The target is Ribonuclease 3 from Acidobacteriota.

Target sequence: MRPDLSSLESAIGHQFGNRELLERALTHSSHVHEQGIAGGAPLEDNEQLEFLGDSILGFLISETLVERLPGYSEGRLSKLKAHIVSAVHLYGVAERLQLGQYLQLGRGEEMSGGRSKRTLLVDALEALLAALYWTPASTKRAILSNNA

Starting binder sequence: MESELEKLAKQILKENPSITSAIEVLIMAGIMEVINKDPDKEVLDEALDEIVKFFDDIEDDDE

The predicted pose of the binder on its target:
């Protein structure tokens, strides 16, 4: 049985005003495909959020490295960033947050062990980051918007 | 009040300092920044120190 999302909100330290973004971040495409026409109302999966979240994570890590390692060359920073933002480490973070138990999956994906698959967990973590970024209170979003 | 994520990051570095755990803590710090939580500076510094030591060791082991 899927745990209440309040447990995840507590784990990350953020309460979503609109739980719809959190639900989208946790919804794999297999779930949406099984809802289809029979479900009536369209449900969005996390693919667009994952796409955005990948860029947000890259920005945050780049910003931290530049600020904290001012003596490093661009080449060294680039190698370090590539190691940091790798799937194995994102998977480790997703496991520590226990994201697998919150995923919404289609039946086939569920039966093939989707709640434990690295790609699904990494995608969900990146999608979660995008959902957090799109909150009205995100300082990072406000800063980027003002400088654009 | 300290979040569960911040408590987890501190615990990881105290119990299992490694390159893998340090990188995971850095990613967690990024998540905190998105939600307007300032990561603990000492935790962030400790994680970066471990990462830098690992990469310095790799250069020493080359050839």
């Amino acid at each position: 049985m899927r745990p209440d999302l309040s447990s995840l909100e507590s784990a990350i330290g953020h309460q979503f005003g609109n739980r719809e973004l959190l639900e989208r971040a946790l919804t794999h495409s297999s779930h949406v495909h099984e809802q289809g026409i029979a479900g009536g109302a369209p449900l969005e999966d996390n693919e667009q959020l994952e796409f955005l979240g990948d860029s947000i994570l890259g920005f945050l890590i780049s910003e931290t490295l530049v600020e904290r390692l001012p003596g490093y060359s661009e080449g060294r920073l680039s190698k370090l960033k590539a190691h940091i933002v790798s799937a194995v480490h994102l998977y480790g973070v997703a496991e520590r947050l226990q994201l697998g138990q919150y995923l919404q999956l289609g039946r086939g994906e569920e039966m093939s062990g989707g709640r434990s698959k690295r790609t699904l967990l990494v995608d969900a973590l990146e999608a979660l980051l995008a959902a957090l970024y799109w909150t009205p209170a995100s300082t990072k979003r406000a800063i980027l918007s003002n400088n654009a | 009040m300290e979040s569960e994520l911040e408590k987890l990051a501190k615990q990881i570095l105290k119990e299992n300092p490694s390159i893998t755990s340090a990188i995971e803590v850095l990613i967690m710090a990024g998540i905190m920044e998105v939600i307007n939580k300032d990561p603990d500076k000492e935790v962030l510094d400790e994680a970066l120190d471990e990462i830098v030591k690992f990469f310095d060791d790799i250069e020493d082991d080359d050839e």

All structures and effects on binding here are computed predictions, and none is measured.

## Mutant 1: E33->N

In the starting binder, our first reference, E33 on helix 2 forms a salt bridge with target K140 but lies near the like-charged target E63. Upon E33->N, the complex is predicted to form as readily as before, so the reference stays. N33 only grazes target L60 and K140. Losing an attraction and a repulsion together may even out.

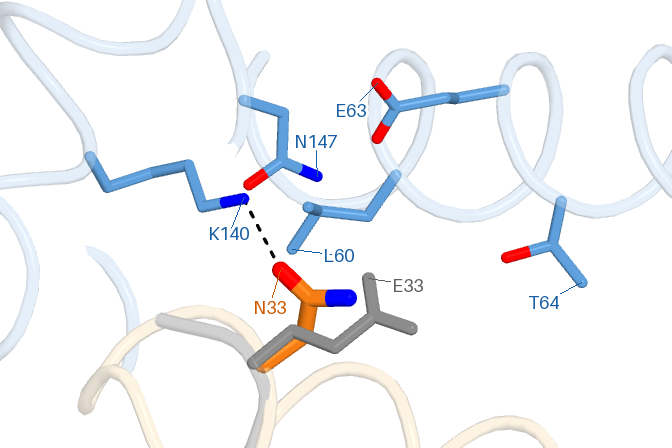
E33->N, with the old side chain in gray, the new one in orange, and target residues including L60, E63 and K140 in blue. In every panel, a dashed line is a polar contact in that particular model; the text goes by what most predictions agree on, which may be fewer bonds.

## Mutant 2: V34->L

Binder V34, on helix 2, rests against target L60, L129, L132 and Y133, with a backbone hydrogen bond to S138. The V34->L mutant's predicted grip is tighter, and it becomes the reference. That hydrogen bond disappears, but leucine keeps the other contacts and adds target I56 and K140, while binder I31 reaches target L129. The longer side chain probably fills this hydrophobic pocket better.

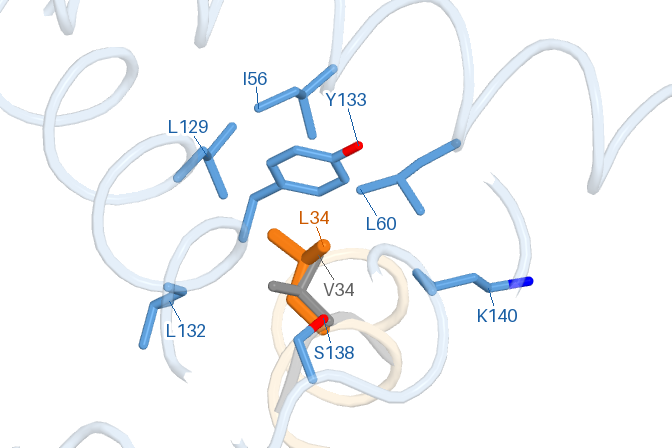
V34->L among target I56, L60, L129, L132 and Y133.

## Mutant 3: E24->Y and I35->L

On helix 2, binder E24 lies against target G92 and V93 and pairs with R96, while binder I35 meets target G13, H14 and L132. The two changes have no net predicted effect on binding, and neither is kept. Y24 touches target V93, R96 and L97 without the salt bridge, and L35 retains only target H14. A new hydrogen bond from binder S21 to target R96 may offset some losses.

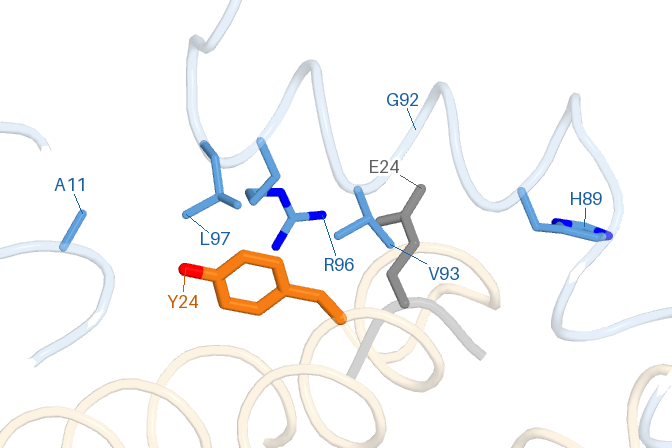
E24->Y beside target V93, R96 and L97.

## Mutant 4: G30->I

Binder G30, in helix 2, hardly reaches target L60. The bottom line on G30->I is that predicted binding is unaffected, and glycine stays. Isoleucine settles against target L60 and I61, so a larger side chain appears to fit without bringing any benefit.

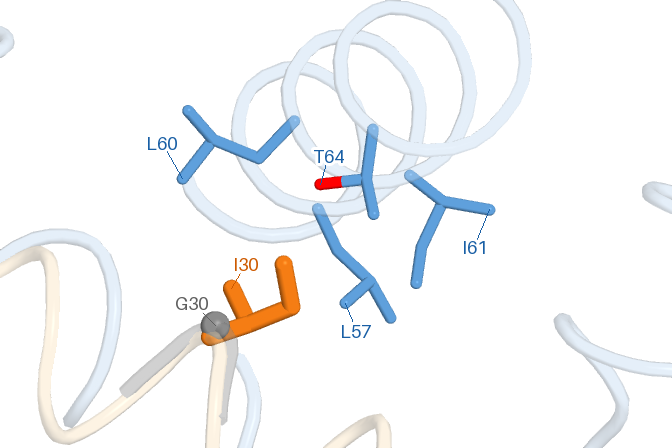
G30->I near target L60 and I61.

## Mutant 5: I23->V

Binder I23, early in helix 2, contacts target I84 and H89. In our computational screen, I23->V is predicted to leave binding unchanged, and it is not adopted. Valine reaches both partners, suggesting that isoleucine's extra carbon contributes little.

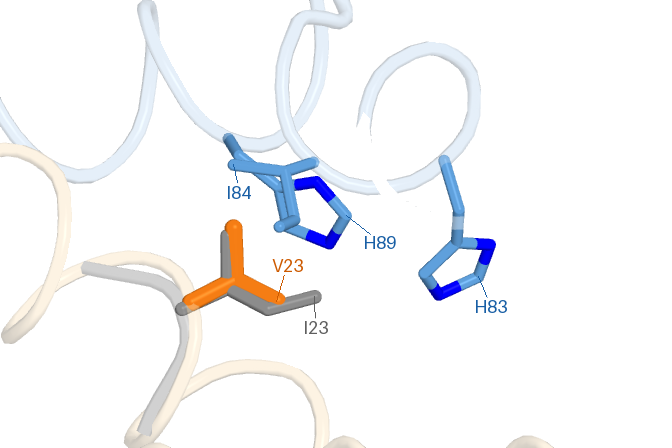
I23->V beside target H83, I84 and H89.

## Mutant 6: N16->S and I19->V

Neither binder N16, in the loop before helix 2, nor I19, within that helix, has a lasting contact with the target. Relative to the reference, the pair strengthens the predicted association, and both changes are carried forward. S16 and V19 also stay off the interface. Contacts do not explain the gain, and neither change can be credited alone.

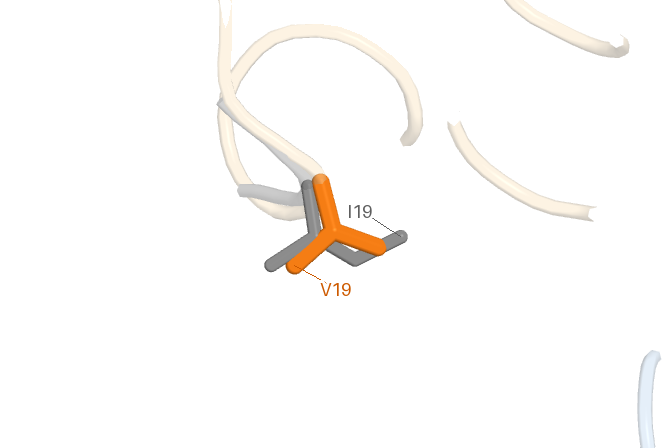
I19->V, with no target residue close enough to draw.

## Mutant 7: E24->Y

This change, now made alone, replaces the binder glutamate that touches target G92 and V93 and forms a salt bridge with R96. Upon E24->Y, the complex is predicted to form far less readily, so E24 stays. The binder shifts on the target, placing Y24 against target R68 and losing contacts with target A11, H89 and R96. Mutant 3 tolerates the same tyrosine, so its cost seems to depend on the surrounding sequence, which differs at binder positions 16, 19 and 35.

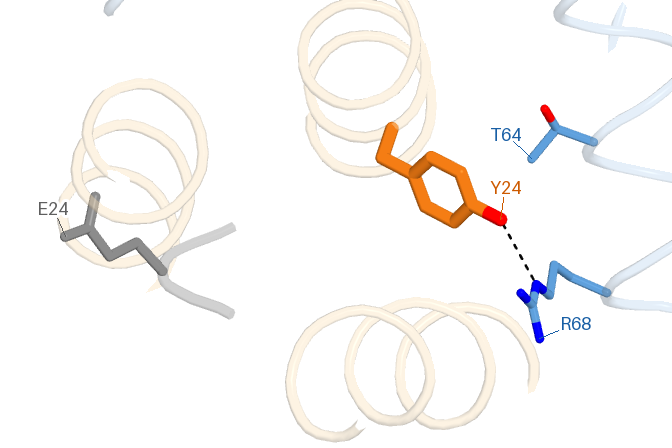
E24->Y near target T64 and R68, with the old binder laid onto the new pose.

## Mutant 8: G30->A and M32->L

In helix 2, binder G30 just brushes target L60, and binder M32 has no consistent target partner. The double mutant's modelled grip is tighter, making it the new reference. A30 now rests on target L60, while L32 stays out of contact. Binder S3 and E4 gain hydrogen bonds to the target backbone at I12 and A11, respectively. Alanine may steady the helix while filling a small gap, but its share cannot be separated from that of L32.

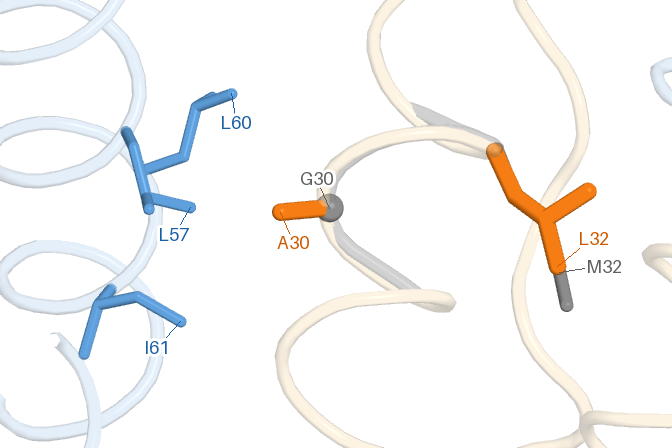
G30->A and M32->L with target L57, L60 and I61.

## Mutant 9: I35->A and V52->I

Binder I35 touches target I12, H14 and L132, and binder V52, on helix 3, touches target L69 and Y72. The computed effect of the pair is neutral, and the reference stands. A35 keeps only target H14, while I52 has the same partners as valine. A new hydrogen bond from binder K37 to the backbone of target G13 may compensate for the lost packing.

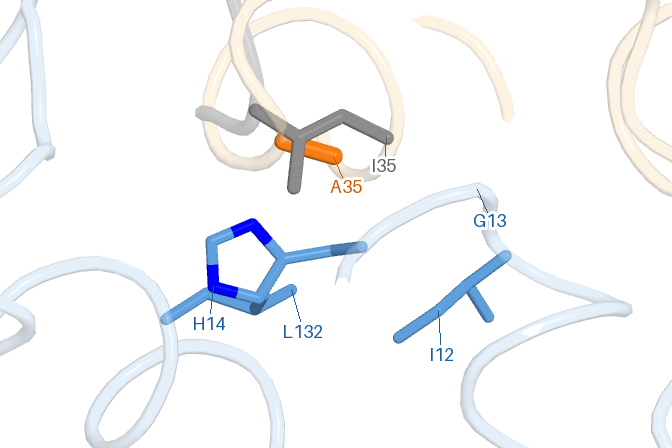
I35->A beside target I12, G13, H14 and L132.

## Mutant 10: K37->Q

Binder K37, in the loop after helix 2, makes only glancing contact with target G13. For K37->Q, the bottom line is poorer predicted binding, so lysine stays. Glutamine is just as loosely engaged, but the distant hydrogen bonds from binder S3 and E4 disappear. The positive charge may matter, though local contacts do not show why.

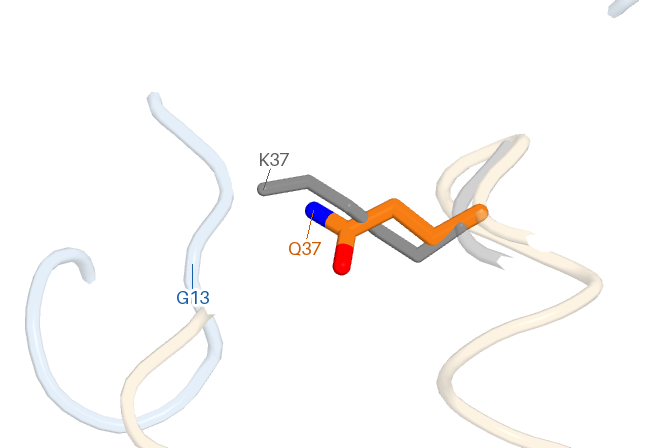
K37->Q near target G13.

## Mutant 11: L26->I and I35->A

Binder L26, on helix 2, leans on target I84, while binder I35 meets target I12, H14 and L132. Our screen predicts unchanged binding for the pair, and neither change is kept. I26 still reaches target I84, whereas A35 only skims its neighbors. As in mutant 9, binder K37 bonds to the backbone of target G13, possibly making up for the smaller side chain.

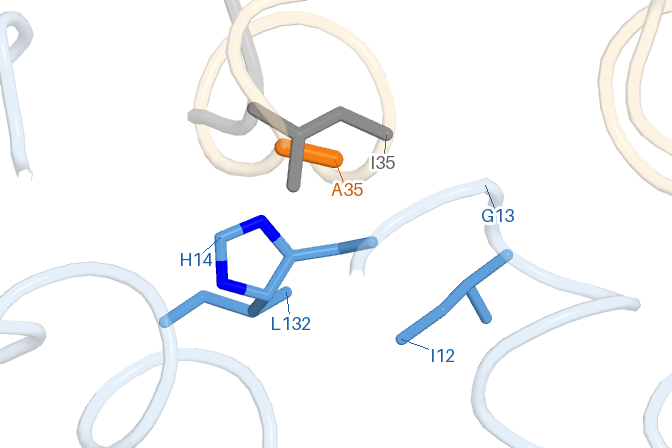
I35->A with target I12, G13, H14 and L132.

## Mutant 12: E33->K

This change reverses the charge of binder E33, which pairs with target K140 and sits close to target E63. Relative to the reference, E33->K weakens the predicted association and is dropped. The loss comes despite new salt bridges to target E63 and E67, a hydrogen bond to T64 and contact with L60. Since asparagine is tolerated in mutant 1, losing the original bridge is unlikely to be the whole cause. A positive charge near target K140, or the contacts lost by binder S3, E4 and L5, may contribute.

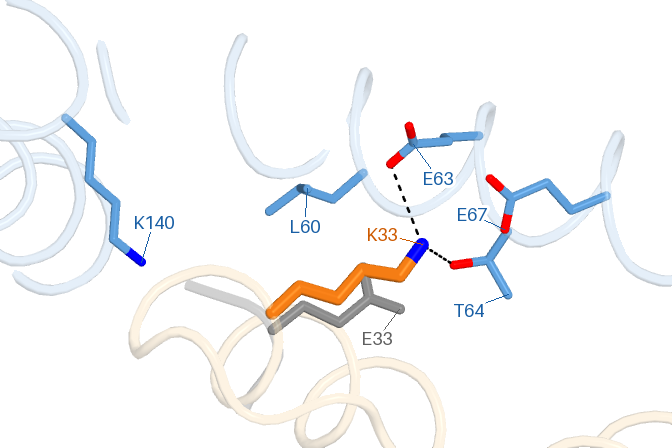
E33->K among target L60, E63, T64, E67 and K140.

## Mutant 13: E4->M and I35->V

Binder E4, on helix 1, touches target A11 and shares a backbone hydrogen bond with it. Binder I35 contacts target I12, H14 and L132. With both changes, the complex is expected to form as readily as before, and the reference holds. M4 preserves the backbone bond and adds target L97, while V35 gives up target I12. These small packing differences may cancel.

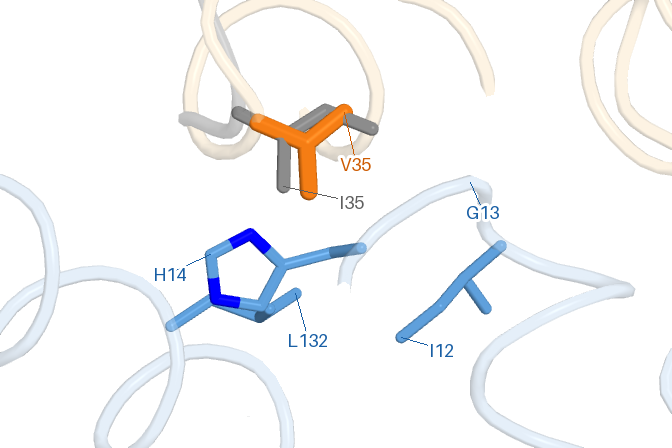
I35->V beside target I12, H14 and L132.

## Mutant 14: L26->I and N36->G

Binder L26 contacts target I84, and binder N36, in the loop, hydrogen bonds to target A137 and T139. This mutant's predicted grip is no tighter or looser, so it is set aside. I26 has only faint contact with target I61 and I84, as does G36 with target T139, while binder I51 gains target I84. The N36 hydrogen bonds appear dispensable in this setting.

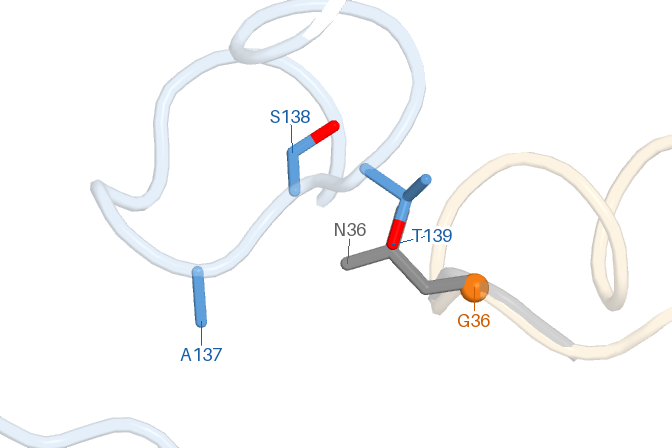
N36->G next to target A137, S138 and T139.

## Mutant 15: D40->S

Binder D40 lies in the loop before helix 3, with no persistent target contact. The predicted effect of D40->S is unfavorable, and aspartate is retained. Serine finds no partner either, while the hydrogen bonds from binder S3 and E4 are lost. Direct contacts offer no explanation, although aspartate might help organize the start of helix 3.

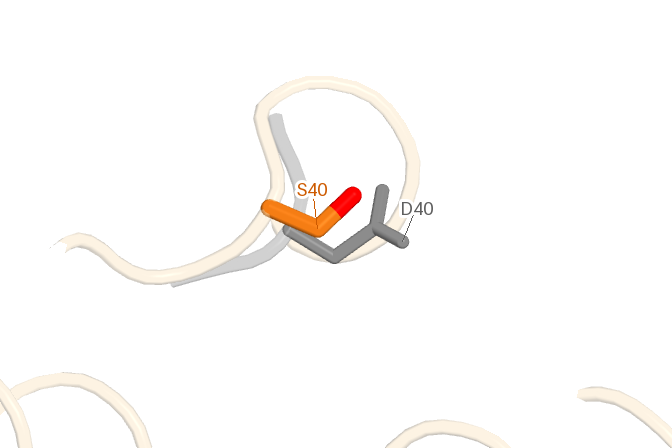
D40->S, with no target residue near enough to show.

## Mutant 16: I23->V and E24->I

Binder I23 meets target I84 and H89, while binder E24 touches target G92 and V93 and bridges to R96. The pair comes out with poorer predicted binding and is not kept. V23 retains its partners, and I24 lies against target R96 without pairing with its charge. Binder N36 also loses target T139. Because I23->V alone is neutral on an earlier reference, E24->I is the likelier cause.

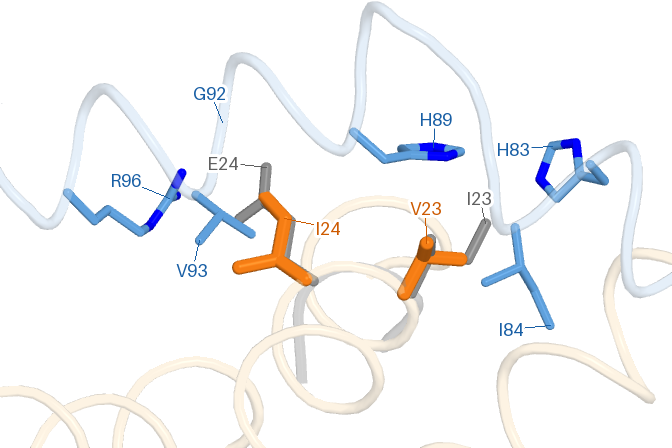
I23->V and E24->I with target I84, H89, G92, V93 and R96.

## Mutant 17: L34->Y and K37->H

Binder L34 occupies the pocket of target I56, L60, L129, L132, Y133 and K140, while binder K37 grazes target G13. In our screen, the pair is predicted to weaken binding greatly, and both changes are rejected. Y34 keeps most pocket contacts and hydrogen bonds to the target backbone at L129 and Y133, as H37 does at G13. Binder S3, E4 and N36 each lose a hydrogen bond. Tyrosine may be too bulky or polar here, but replacing K37 also hurts in mutant 10, so either change could contribute.

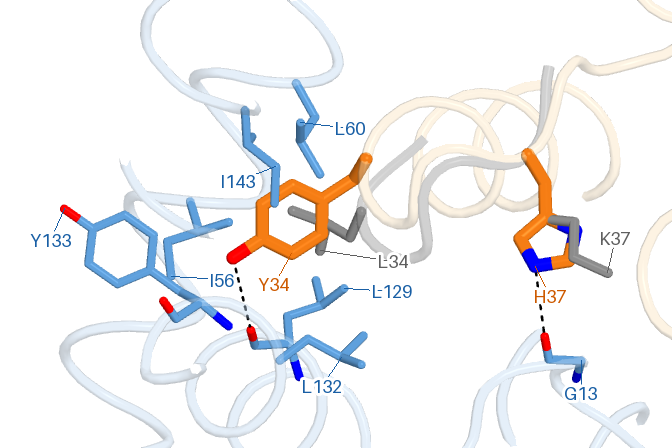
L34->Y and K37->H with target G13, I56, L60, L129, L132 and Y133.

## Mutant 18: L44->I and F55->L

On helix 3, binder L44 lies along target R68, and binder F55 covers target L80 and H83. Relative to the reference, the pair does not alter the predicted association and is not adopted. I44 only brushes target T64 and R68, while L55 keeps both partners. An aromatic ring therefore seems unnecessary at position 55.

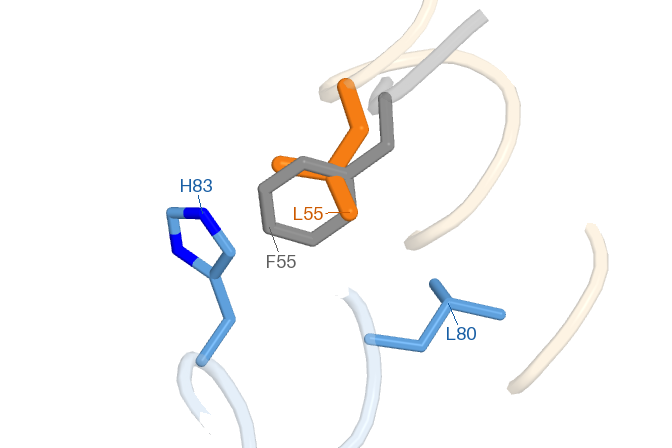
F55->L against target L80 and H83.

## The resulting design

The best design is mutant 8, which carries N16->S, I19->V, G30->A, M32->L and V34->L. It is predicted to bind far better than the starting binder, and its interface is modelled with confidence.

Final binder sequence: MESELEKLAKQILKESPSVTSAIEVLIMAAILELINKDPDKEVLDEALDEIVKFFDDIEDDDE

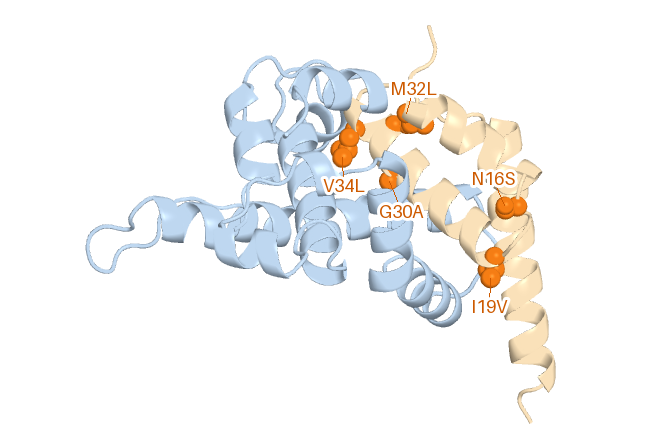
The whole final complex, with the target in pale blue, the binder in pale orange and the side chains that differ from the start as orange spheres.

## What this target wants

The predictions favor a hydrophobic face on binder helix 2, with leucine at position 34 in the pocket of target I56, L60, L129, L132 and Y133. This is the only gain traced to a single change. Binder I23, L26, I27, A30 and I31 extend that face across target I84, H89, L90, V93, L60 and L129. Binder A30 with L32, and S16 with V19, are favored as pairs.

On either side, helix 1 meets the backbone of target A11, while helix 3 supplies nonpolar contacts and salt bridges from binder D45 and D56 to target R68 and R76, neither tested by a change. Smaller nonpolar side chains are tolerated at binder positions 23, 35 and 55, without predicted gain.

The predictions also favor keeping binder E24 opposite target R96, along with K37 and D40 in the binder loop, although those two have little or no target contact. They argue against lysine at position 33, tyrosine or isoleucine at 24 in the final sequence, and Y34 combined with H37. Extra salt bridges or hydrogen bonds at one site do not by themselves mean better predicted binding.